The target is a TauD/TfdA-like domain-containing protein.

Target sequence: MSLSAHFGLDAQPLHTDGAHLRHPPEVIALHSTTPNRTPTLLWSPTERGMTPWLPEFAQVGVFTVRNGRDSFLASAAEGAHVRFDPVCMSPADDSARQTVAYFAALEPVSVEWDRPDMFLLFDNRKCLHARAAVEAGDEERQLERRTYRWETPQ

Starting minibinder sequence: RFRIRLEDRDDDRRLLDLEDDNGDRFVRIIIDPDNVVIIVFERPESYRSSDVDPNDLVEEVLIEVRRAFGDFARRDRTLRFLTRRLDR

This is the structural model for those sequences.
Amino acid sequence: MSLSAHFGLDAQPLHTDGAHLRHPPEVIALHSTTPNRTPTLLWSPTERGMTPWLPEFAQVGVFTVRNGRDSFLASAAEGAHVRFDPVCMSPADDSARQTVAYFAALEPVSVEWDRPDMFLLFDNRKCLHARAAVEAGDEERQLERRTYRWETPQ
Amino acid sequence: RFRIRLEDRDDDRRLLDLEDDNGDRFVRIIIDPDNVVIIVFERPESYRSSDVDPNDLVEEVLIEVRRAFGDFARRDRTLRFLTRRLDR
Repeated sequence: MSLSAHFGLDAQPLHTDGAHLRHPPEVIALHSTTPNRTPTLLWSPTERGMTPWLPEFAQVGVFTVRNGRDSFLASAAEGAHVRFDPVCMSPADDSARQTVAYFAALEPVSVEWDRPDMFLLFDNRKCLHARAAVEAGDEERQLERRTYRWETPQ
Repeated sequence: RFRIRLEDRDDDRRLLDLEDDNGDRFVRIIIDPDNVVIIVFERPESYRSSDVDPNDLVEEVLIEVRRAFGDFARRDRTLRFLTRRLDR
């Protein structure tokens, strides 16, 4: 079950897209033709120039990542990259539980869809993103989500 | 095509303005001094009445940001489109 199917119009928590995939998409582009009142929320660990990129417990904590009937183990942080989805990733140790609490307590920045024909691009490996609950009057809200990966030319 | 103009800010990160060849502008970019991880832009006026594929616009913006900063995008790679969805 995808995160968007799980939450519907309710607020979506901070996550990365495609966390269930061995190779998640690298770039996400959101596009809205028309303004709406439901912001997209973003958080990036580089916001303060901190080292390491994420807290140690995010590096060492182990999650069970589910992809349908298959599963694998992964940390939320691998080097400079983050993978996190509270729907498909279950914490398997105390460091991972600490990571869940850490992400839940973050204060992301808000990107308002207040202009026509806006795009929001982000590095899906370095940012968590979320969506506020869809406000009354925004039930017809549509964002186009495009995902991308960098490839070496053959 | 876009040009990037850098404006310094007093209180935090640098703000980049992206302009097309007509000088139509947008933007808000949140830049960590070492990384570019988030780009916000409006479709430029010169592109609003055209048949420009959104994938081409996204790639063009990422290429111009890469030329300016060398982050977010890999200079030795091309951008491959994977999926499109409509979300609420």

All structures and binding effects described here are computed, not measured.

Problem: Is the target predicted to be bound less tightly after the binder substitutions I39L and V58L?

Solution: Yes, less tightly, so the starting design remains the parent sequence. Binder strand residue 39 keeps its backbone hydrogen bond to target Leu121 and adds side-chain contact with it. In the binder's helix, Val58 rests against target Phe119, Leu121 and Tyr148, whereas Leu58 misses Phe119. Binder Phe41 also loses target Leu121, suggesting a poorer fit within this hydrophobic cluster.

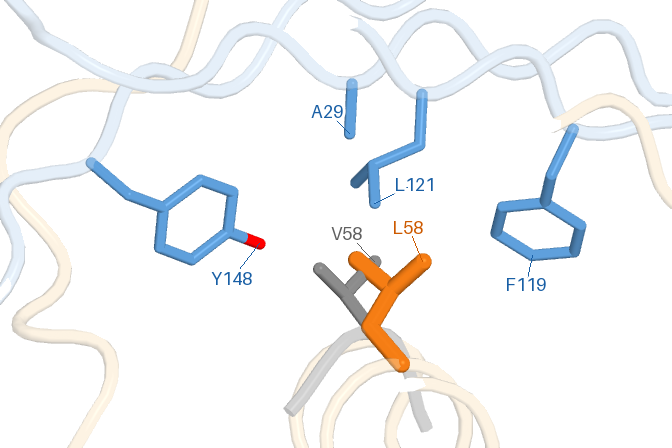
V58L beside target Ala29, Phe119, Leu121 and Tyr148, with the old side chain gray, the new one orange and target residues blue. Throughout, dashed lines are the polar contacts of just the one model drawn; the discussion ignores those that don't recur across predictions.

Problem: I need predicted binding at least as good as the parent sequence's. Does the F41M, L79M, L82F variant clear that bar?

Solution: No, it falls far short. All three sites are hydrophobic contacts on binder strands: Phe41 meets target Phe119 and Leu121, Leu79 meets target Tyr148 and Trp150, and Leu82 lies against target Pro25 and Thr147 through Arg149. The variant cannot be placed reliably, so the responsible substitution is unknown.

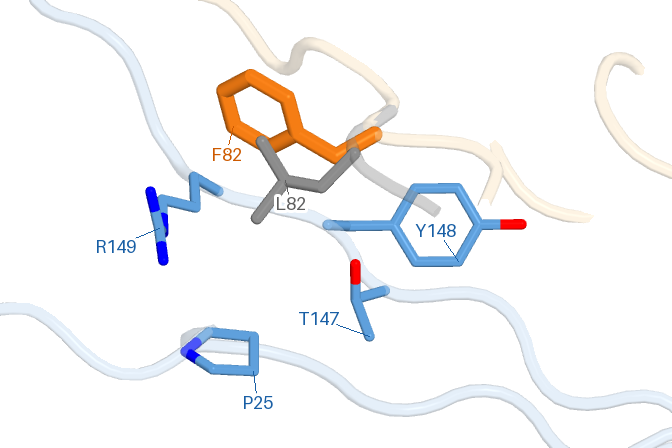
L82F with target Pro25, Thr147, Tyr148 and Arg149.

Problem: Is predicted binding lost with L16I and L62M?

Solution: No, it is roughly preserved, and the parent sequence stays. Binder position 16 makes no lasting target contact either way. Helix residue Met62 keeps leucine's contacts with target Leu121 and Trp150 and adds Val27, so this patch appears to accept another large hydrophobic side chain.

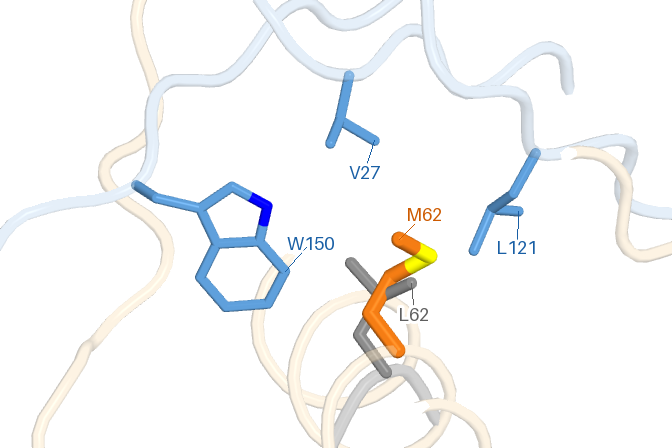
L62M with target Val27, Leu121 and Trp150.

Problem: Which label fits F41I with R74A: beneficial, detrimental or neutral?

Solution: Neutral in the prediction, and neither is kept. Binder Ile41 retains the backbone hydrogen bond to target Phe119 and the packing against Phe119 and Leu121, so an aromatic ring seems dispensable here. Binder loop position 74 has no consistent target partner as arginine or alanine.

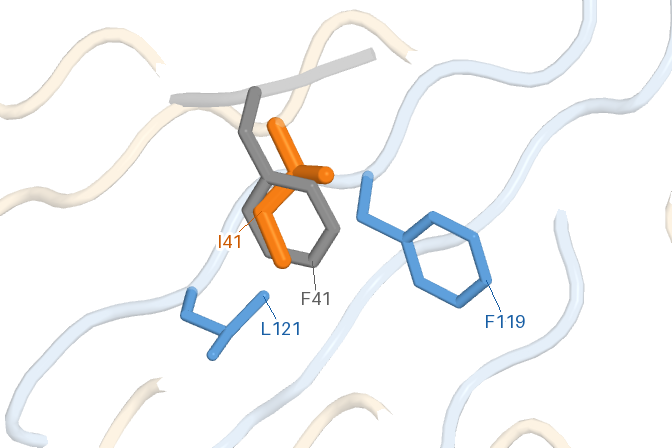
F41I with target Phe119 and Leu121.

Problem: Is the binder expected to bind better with L79G and F81Y?

Solution: No, worse. Binder Leu79 contacts target Tyr148 and Trp150, and binder Phe81 contacts target Arg146 and Tyr148. Neither replacement maintains a contact, and the binder shifts. Glycine removes a side chain and tends to destabilize strands, while tyrosine adds a polar hydroxyl. Either could contribute.

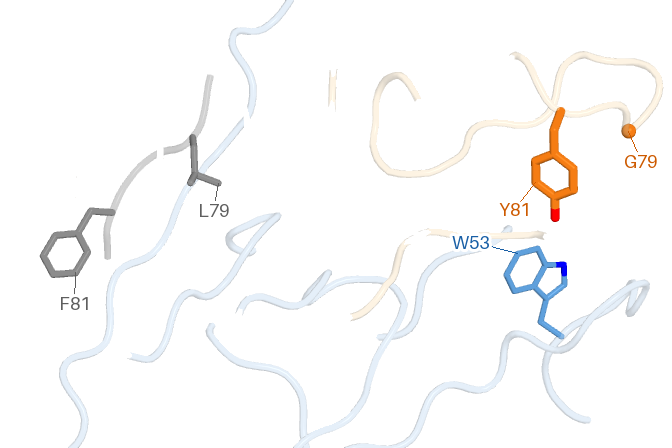
F81Y and L79G with target Trp53, the old binder overlaid on the new pose.

Problem: What is the impact of L62F, R80S and R88P on binding strength?

Solution: Predicted strength is essentially unaffected, and the parent sequence stays. Binder Phe62 adds target Val27, as methionine does. Binder Ser80 gives up the salt bridge to target Glu151 but keeps backbone pairing with Arg149. At the binder's end, Pro88 preserves contact with target Leu9 and backbone hydrogen bonds to Arg131 and Arg141. The surviving backbone bonds may explain the tolerance.

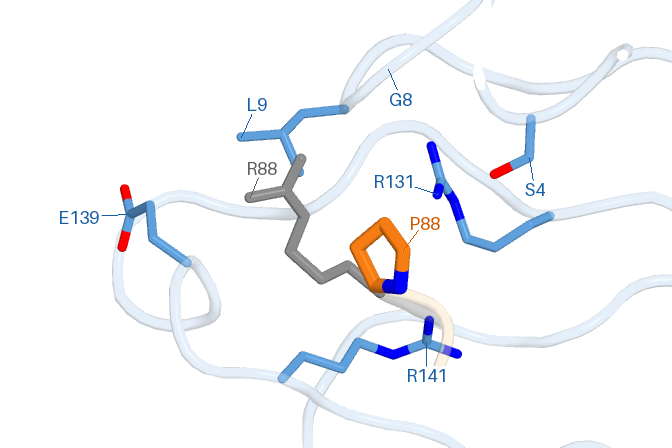
R88P with target residues including Leu9, Arg131 and Arg141.

Problem: Will modelled binding be less tight after V58M and D76L?

Solution: Yes, far less tight. Binder Val58 sits against target Phe119, Leu121 and Tyr148, while binder loop residue Asp76 only grazes target Thr152 and Pro153. No dependable arrangement emerges for the variant. Both leucine and methionine at 58 accompany declines, hinting at limited room, though neither is tested alone.

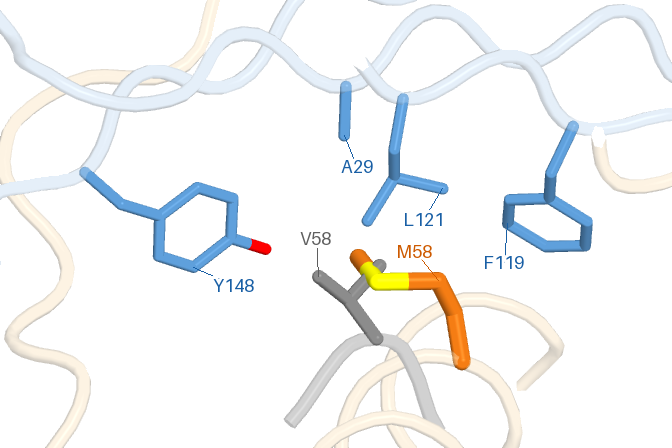
V58M with target Ala29, Phe119, Leu121 and Tyr148.

Problem: Does the T78L, R80N variant at least match the parent sequence?

Solution: No, it is predicted to fall far short. Binder Thr78 and Arg80 pair through their backbones with target Glu151 and Arg149, respectively, and the variant's contacts are too uncertain to describe. Since the Ser80 variant manages without the salt bridge to target Glu151, losing that bridge seems an insufficient explanation.

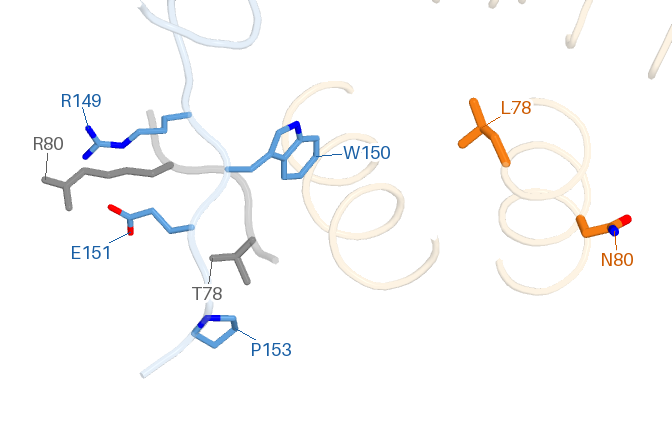
R80N and T78L overlaid on the earlier design's pose, with target Arg149, Trp150, Glu151 and Pro153.

Problem: Is binding lost with F41E, R77N and R80I?

Solution: Yes, predicted binding declines sharply, leaving no trustworthy bound structure. Binder Glu41 would put a charge against hydrophobic target Phe119 and Leu121, a plausible cost. However, the variant also replaces binder Arg77, which touches target Trp150 and Glu151, and the salt-bridging Arg80, so the cause is unresolved.

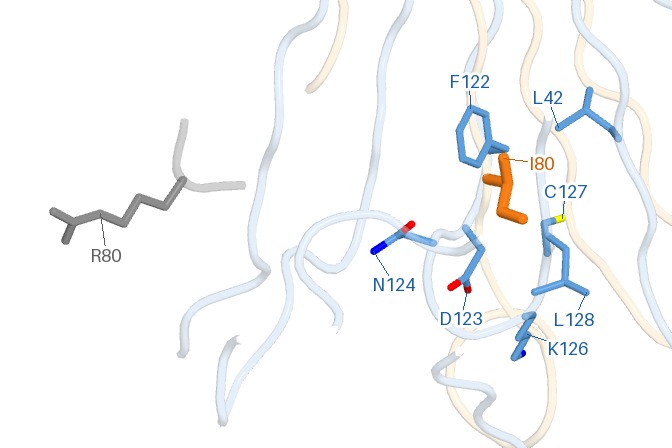
R80I overlaid on the earlier design's pose, with target residues including Leu42, Phe122, Asp123 and Cys127.

Problem: Does the binder bind the target better with V40N, N55W and G70F?

Solution: Yes, predicted binding is better, and this variant becomes the parent sequence. In the binder's helix, Asn55 hydrogen-bonds to target Arg146 and Tyr148, whereas Trp55 spreads across target Ala29, His31, Glu144 and Arg146. Binder strand residue 40 switches from target Val111 to Leu120, and binder position 70 still has no regular partner. Binder Glu59 and Leu62 also gain contact with target Tyr148. The broad indole ring may drive the gain, but its effect is not isolated.

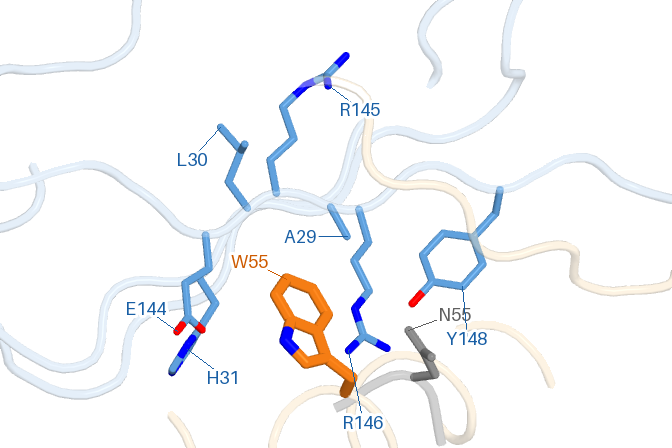
N55W with target residues including Ala29, His31, Glu144, Arg146 and Tyr148.

Problem: Are E42I, R85E and L86P together beneficial, detrimental or neutral?

Solution: Detrimental, by prediction. Binder Ile42 still touches target Arg115 but loses glutamate's salt bridge to it. Binder Glu85 gains a salt bridge and backbone pairing with target Arg145, and binder Pro86 reaches target Gln142. The lost charge pair, or proline's poor fit in a strand, may outweigh these additions.

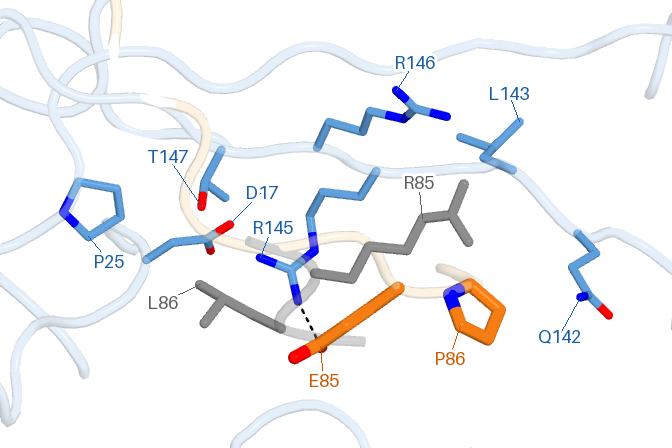
R85E and L86P with target residues including Gln142, Leu143 and Arg145.

Problem: Does binding improve with R77V and F81L?

Solution: Yes, it is predicted to be far better, and both substitutions join the parent sequence. Binder loop residue Arg77 only brushes target Thr152 and Pro153, whereas Val77 settles against target Trp150. On the adjoining binder strand, Leu81 keeps phenylalanine's contact with target Tyr148 and adds Arg146. Binder Asp34 also gains target Met50. Smaller aliphatic side chains may fit this surface more closely, though the two effects cannot be separated.

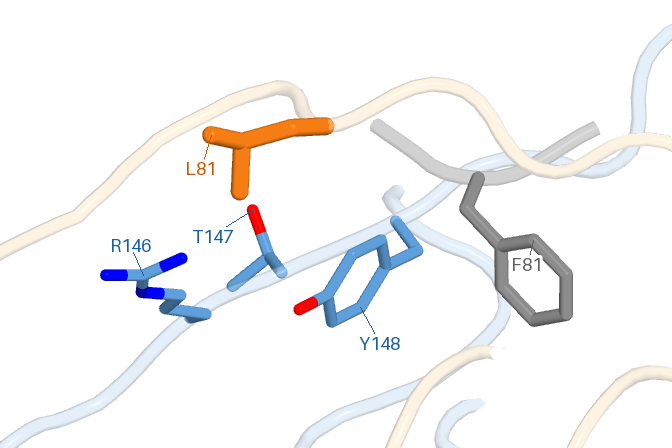
F81L with target Arg146, Thr147 and Tyr148, the old binder overlaid on the new pose.

Problem: How do V36I and T78R affect binding strength?

Solution: Computed strength decreases greatly. Binder loop residue Val36 nestles against target Ser44, Thr46 and Lys126, but Ile36 merely skims target Asp123. Nearby binder Asp34 loses target Met50 and Pro52, so the extra bulk may displace the loop. Binder Arg78 keeps its backbone bond to target Glu151, yet both variants replacing Thr78 fare far worse, so that substitution may matter too.

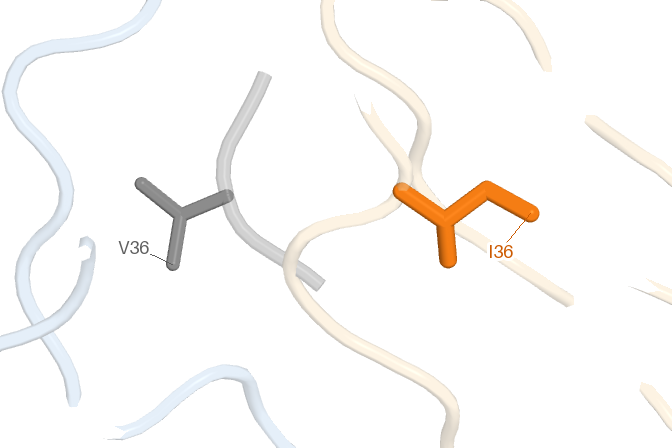
V36I, the old binder overlaid on the new pose, with no target residue close enough to draw.

Problem: Will the target be bound less tightly after F69M, F72V and D87A?

Solution: No, about equally tightly in the prediction, and the parent sequence stays. Binder positions 69 and 72 lack persistent target contacts before and after. Binder Ala87 loses the salt bridge to target Arg145 but keeps backbone pairing with Leu143, suggesting that this bridge is dispensable.

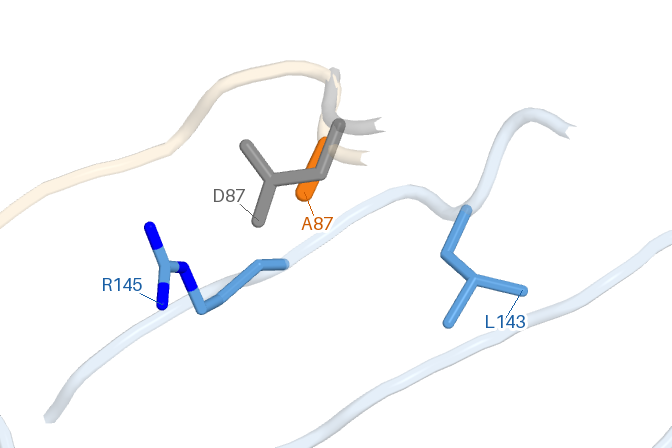
D87A with target Leu143 and Arg145.

Problem: I need a binder that holds level with the parent sequence. Does the I38V, R85E variant qualify?

Solution: No, its predicted binding falls short. Binder strand residue Ile38 touches target Leu42 and Cys127, while the shorter valine reaches only Leu42. Binder Glu85 replaces a like-charge encounter with target Arg145 by a salt bridge, but loses a hydrogen bond to target Ser4 and packing against Arg145. Those losses may outweigh the better charge match.

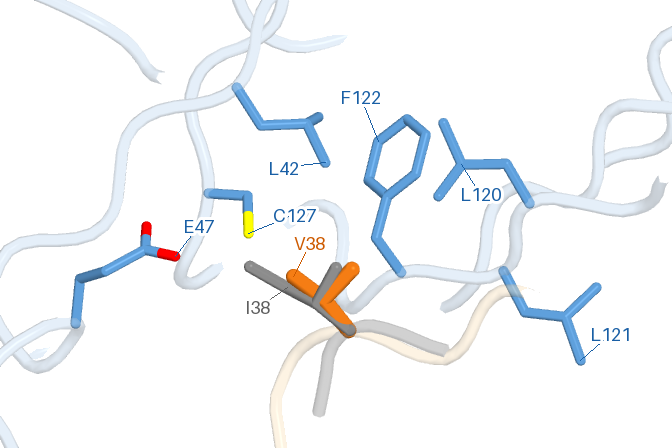
I38V with target residues including Leu42 and Cys127.

Problem: Is predicted binding lost with P54L and R84A?

Solution: Yes, it declines steeply. Binder helix residue Leu54 keeps proline's contact with target Phe119 and adds Asp117. Binder strand residue Ala84 still touches target Arg146 but loses the salt bridge to Glu144. The binder shifts, its Val37 and Ile39 forming new backbone pairs with target Leu121 and Phe119. Proline's rigidity or the salt bridge may help hold the original alignment.

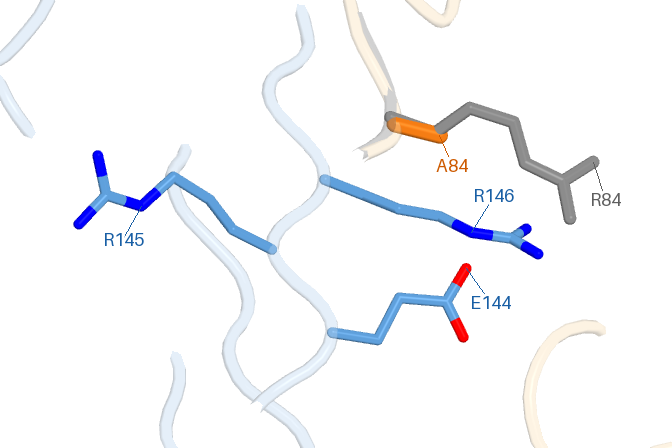
R84A with target Glu144, Arg145 and Arg146.

The best design carries V40N, N55W, G70F, R77V and F81L, and is predicted to bind far better than the start.

Final sequence: RFRIRLEDRDDDRRLLDLEDDNGDRFVRIIIDPDNVVIINFERPESYRSSDVDPWDLVEEVLIEVRRAFFDFARRDVTLRLLTRRLDR

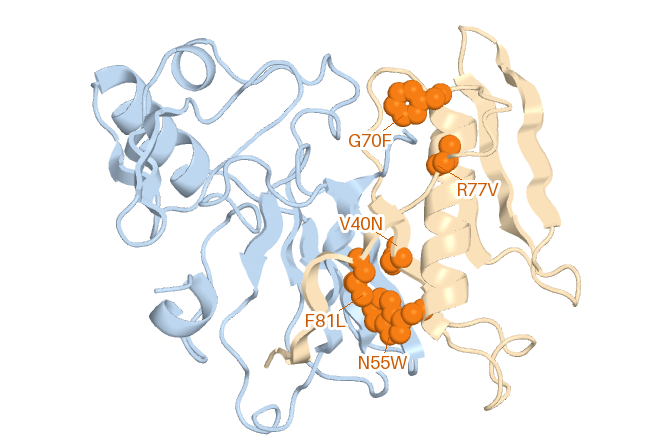
The final complex, with the target pale blue, the binder pale orange and side chains that differ from the start as orange spheres.

The predictions favor a binder that pairs its backbone along two target segments: binder residues 37 to 43 with target Asp117 to Asp123, and binder residues 78 to 87 with target Leu143 to Glu151. Hydrophobic side chains cover target Phe119, Leu121, Tyr148 and Trp150. On the binder, these are valine at 58 and 77, leucine at 79 and 81, phenylalanine or isoleucine at 41, and leucine, methionine or phenylalanine at 62. Binder Val36, Ile38, Trp55 and Leu82 extend the packing, while binder Glu42, Arg43 and Arg84 form salt bridges with target Arg115, Asp117 and Glu144.

Because every variant combines substitutions, cautions about single binder positions remain inferences. The predictions lean against larger side chains at 36 and 58, a charge at 41, glycine at 79, glutamate at 85, proline at 86, and replacing Pro54, Thr78 or Arg84. They tolerate losing the salt bridges at 80 and 87 in variants where the backbone pairing survives.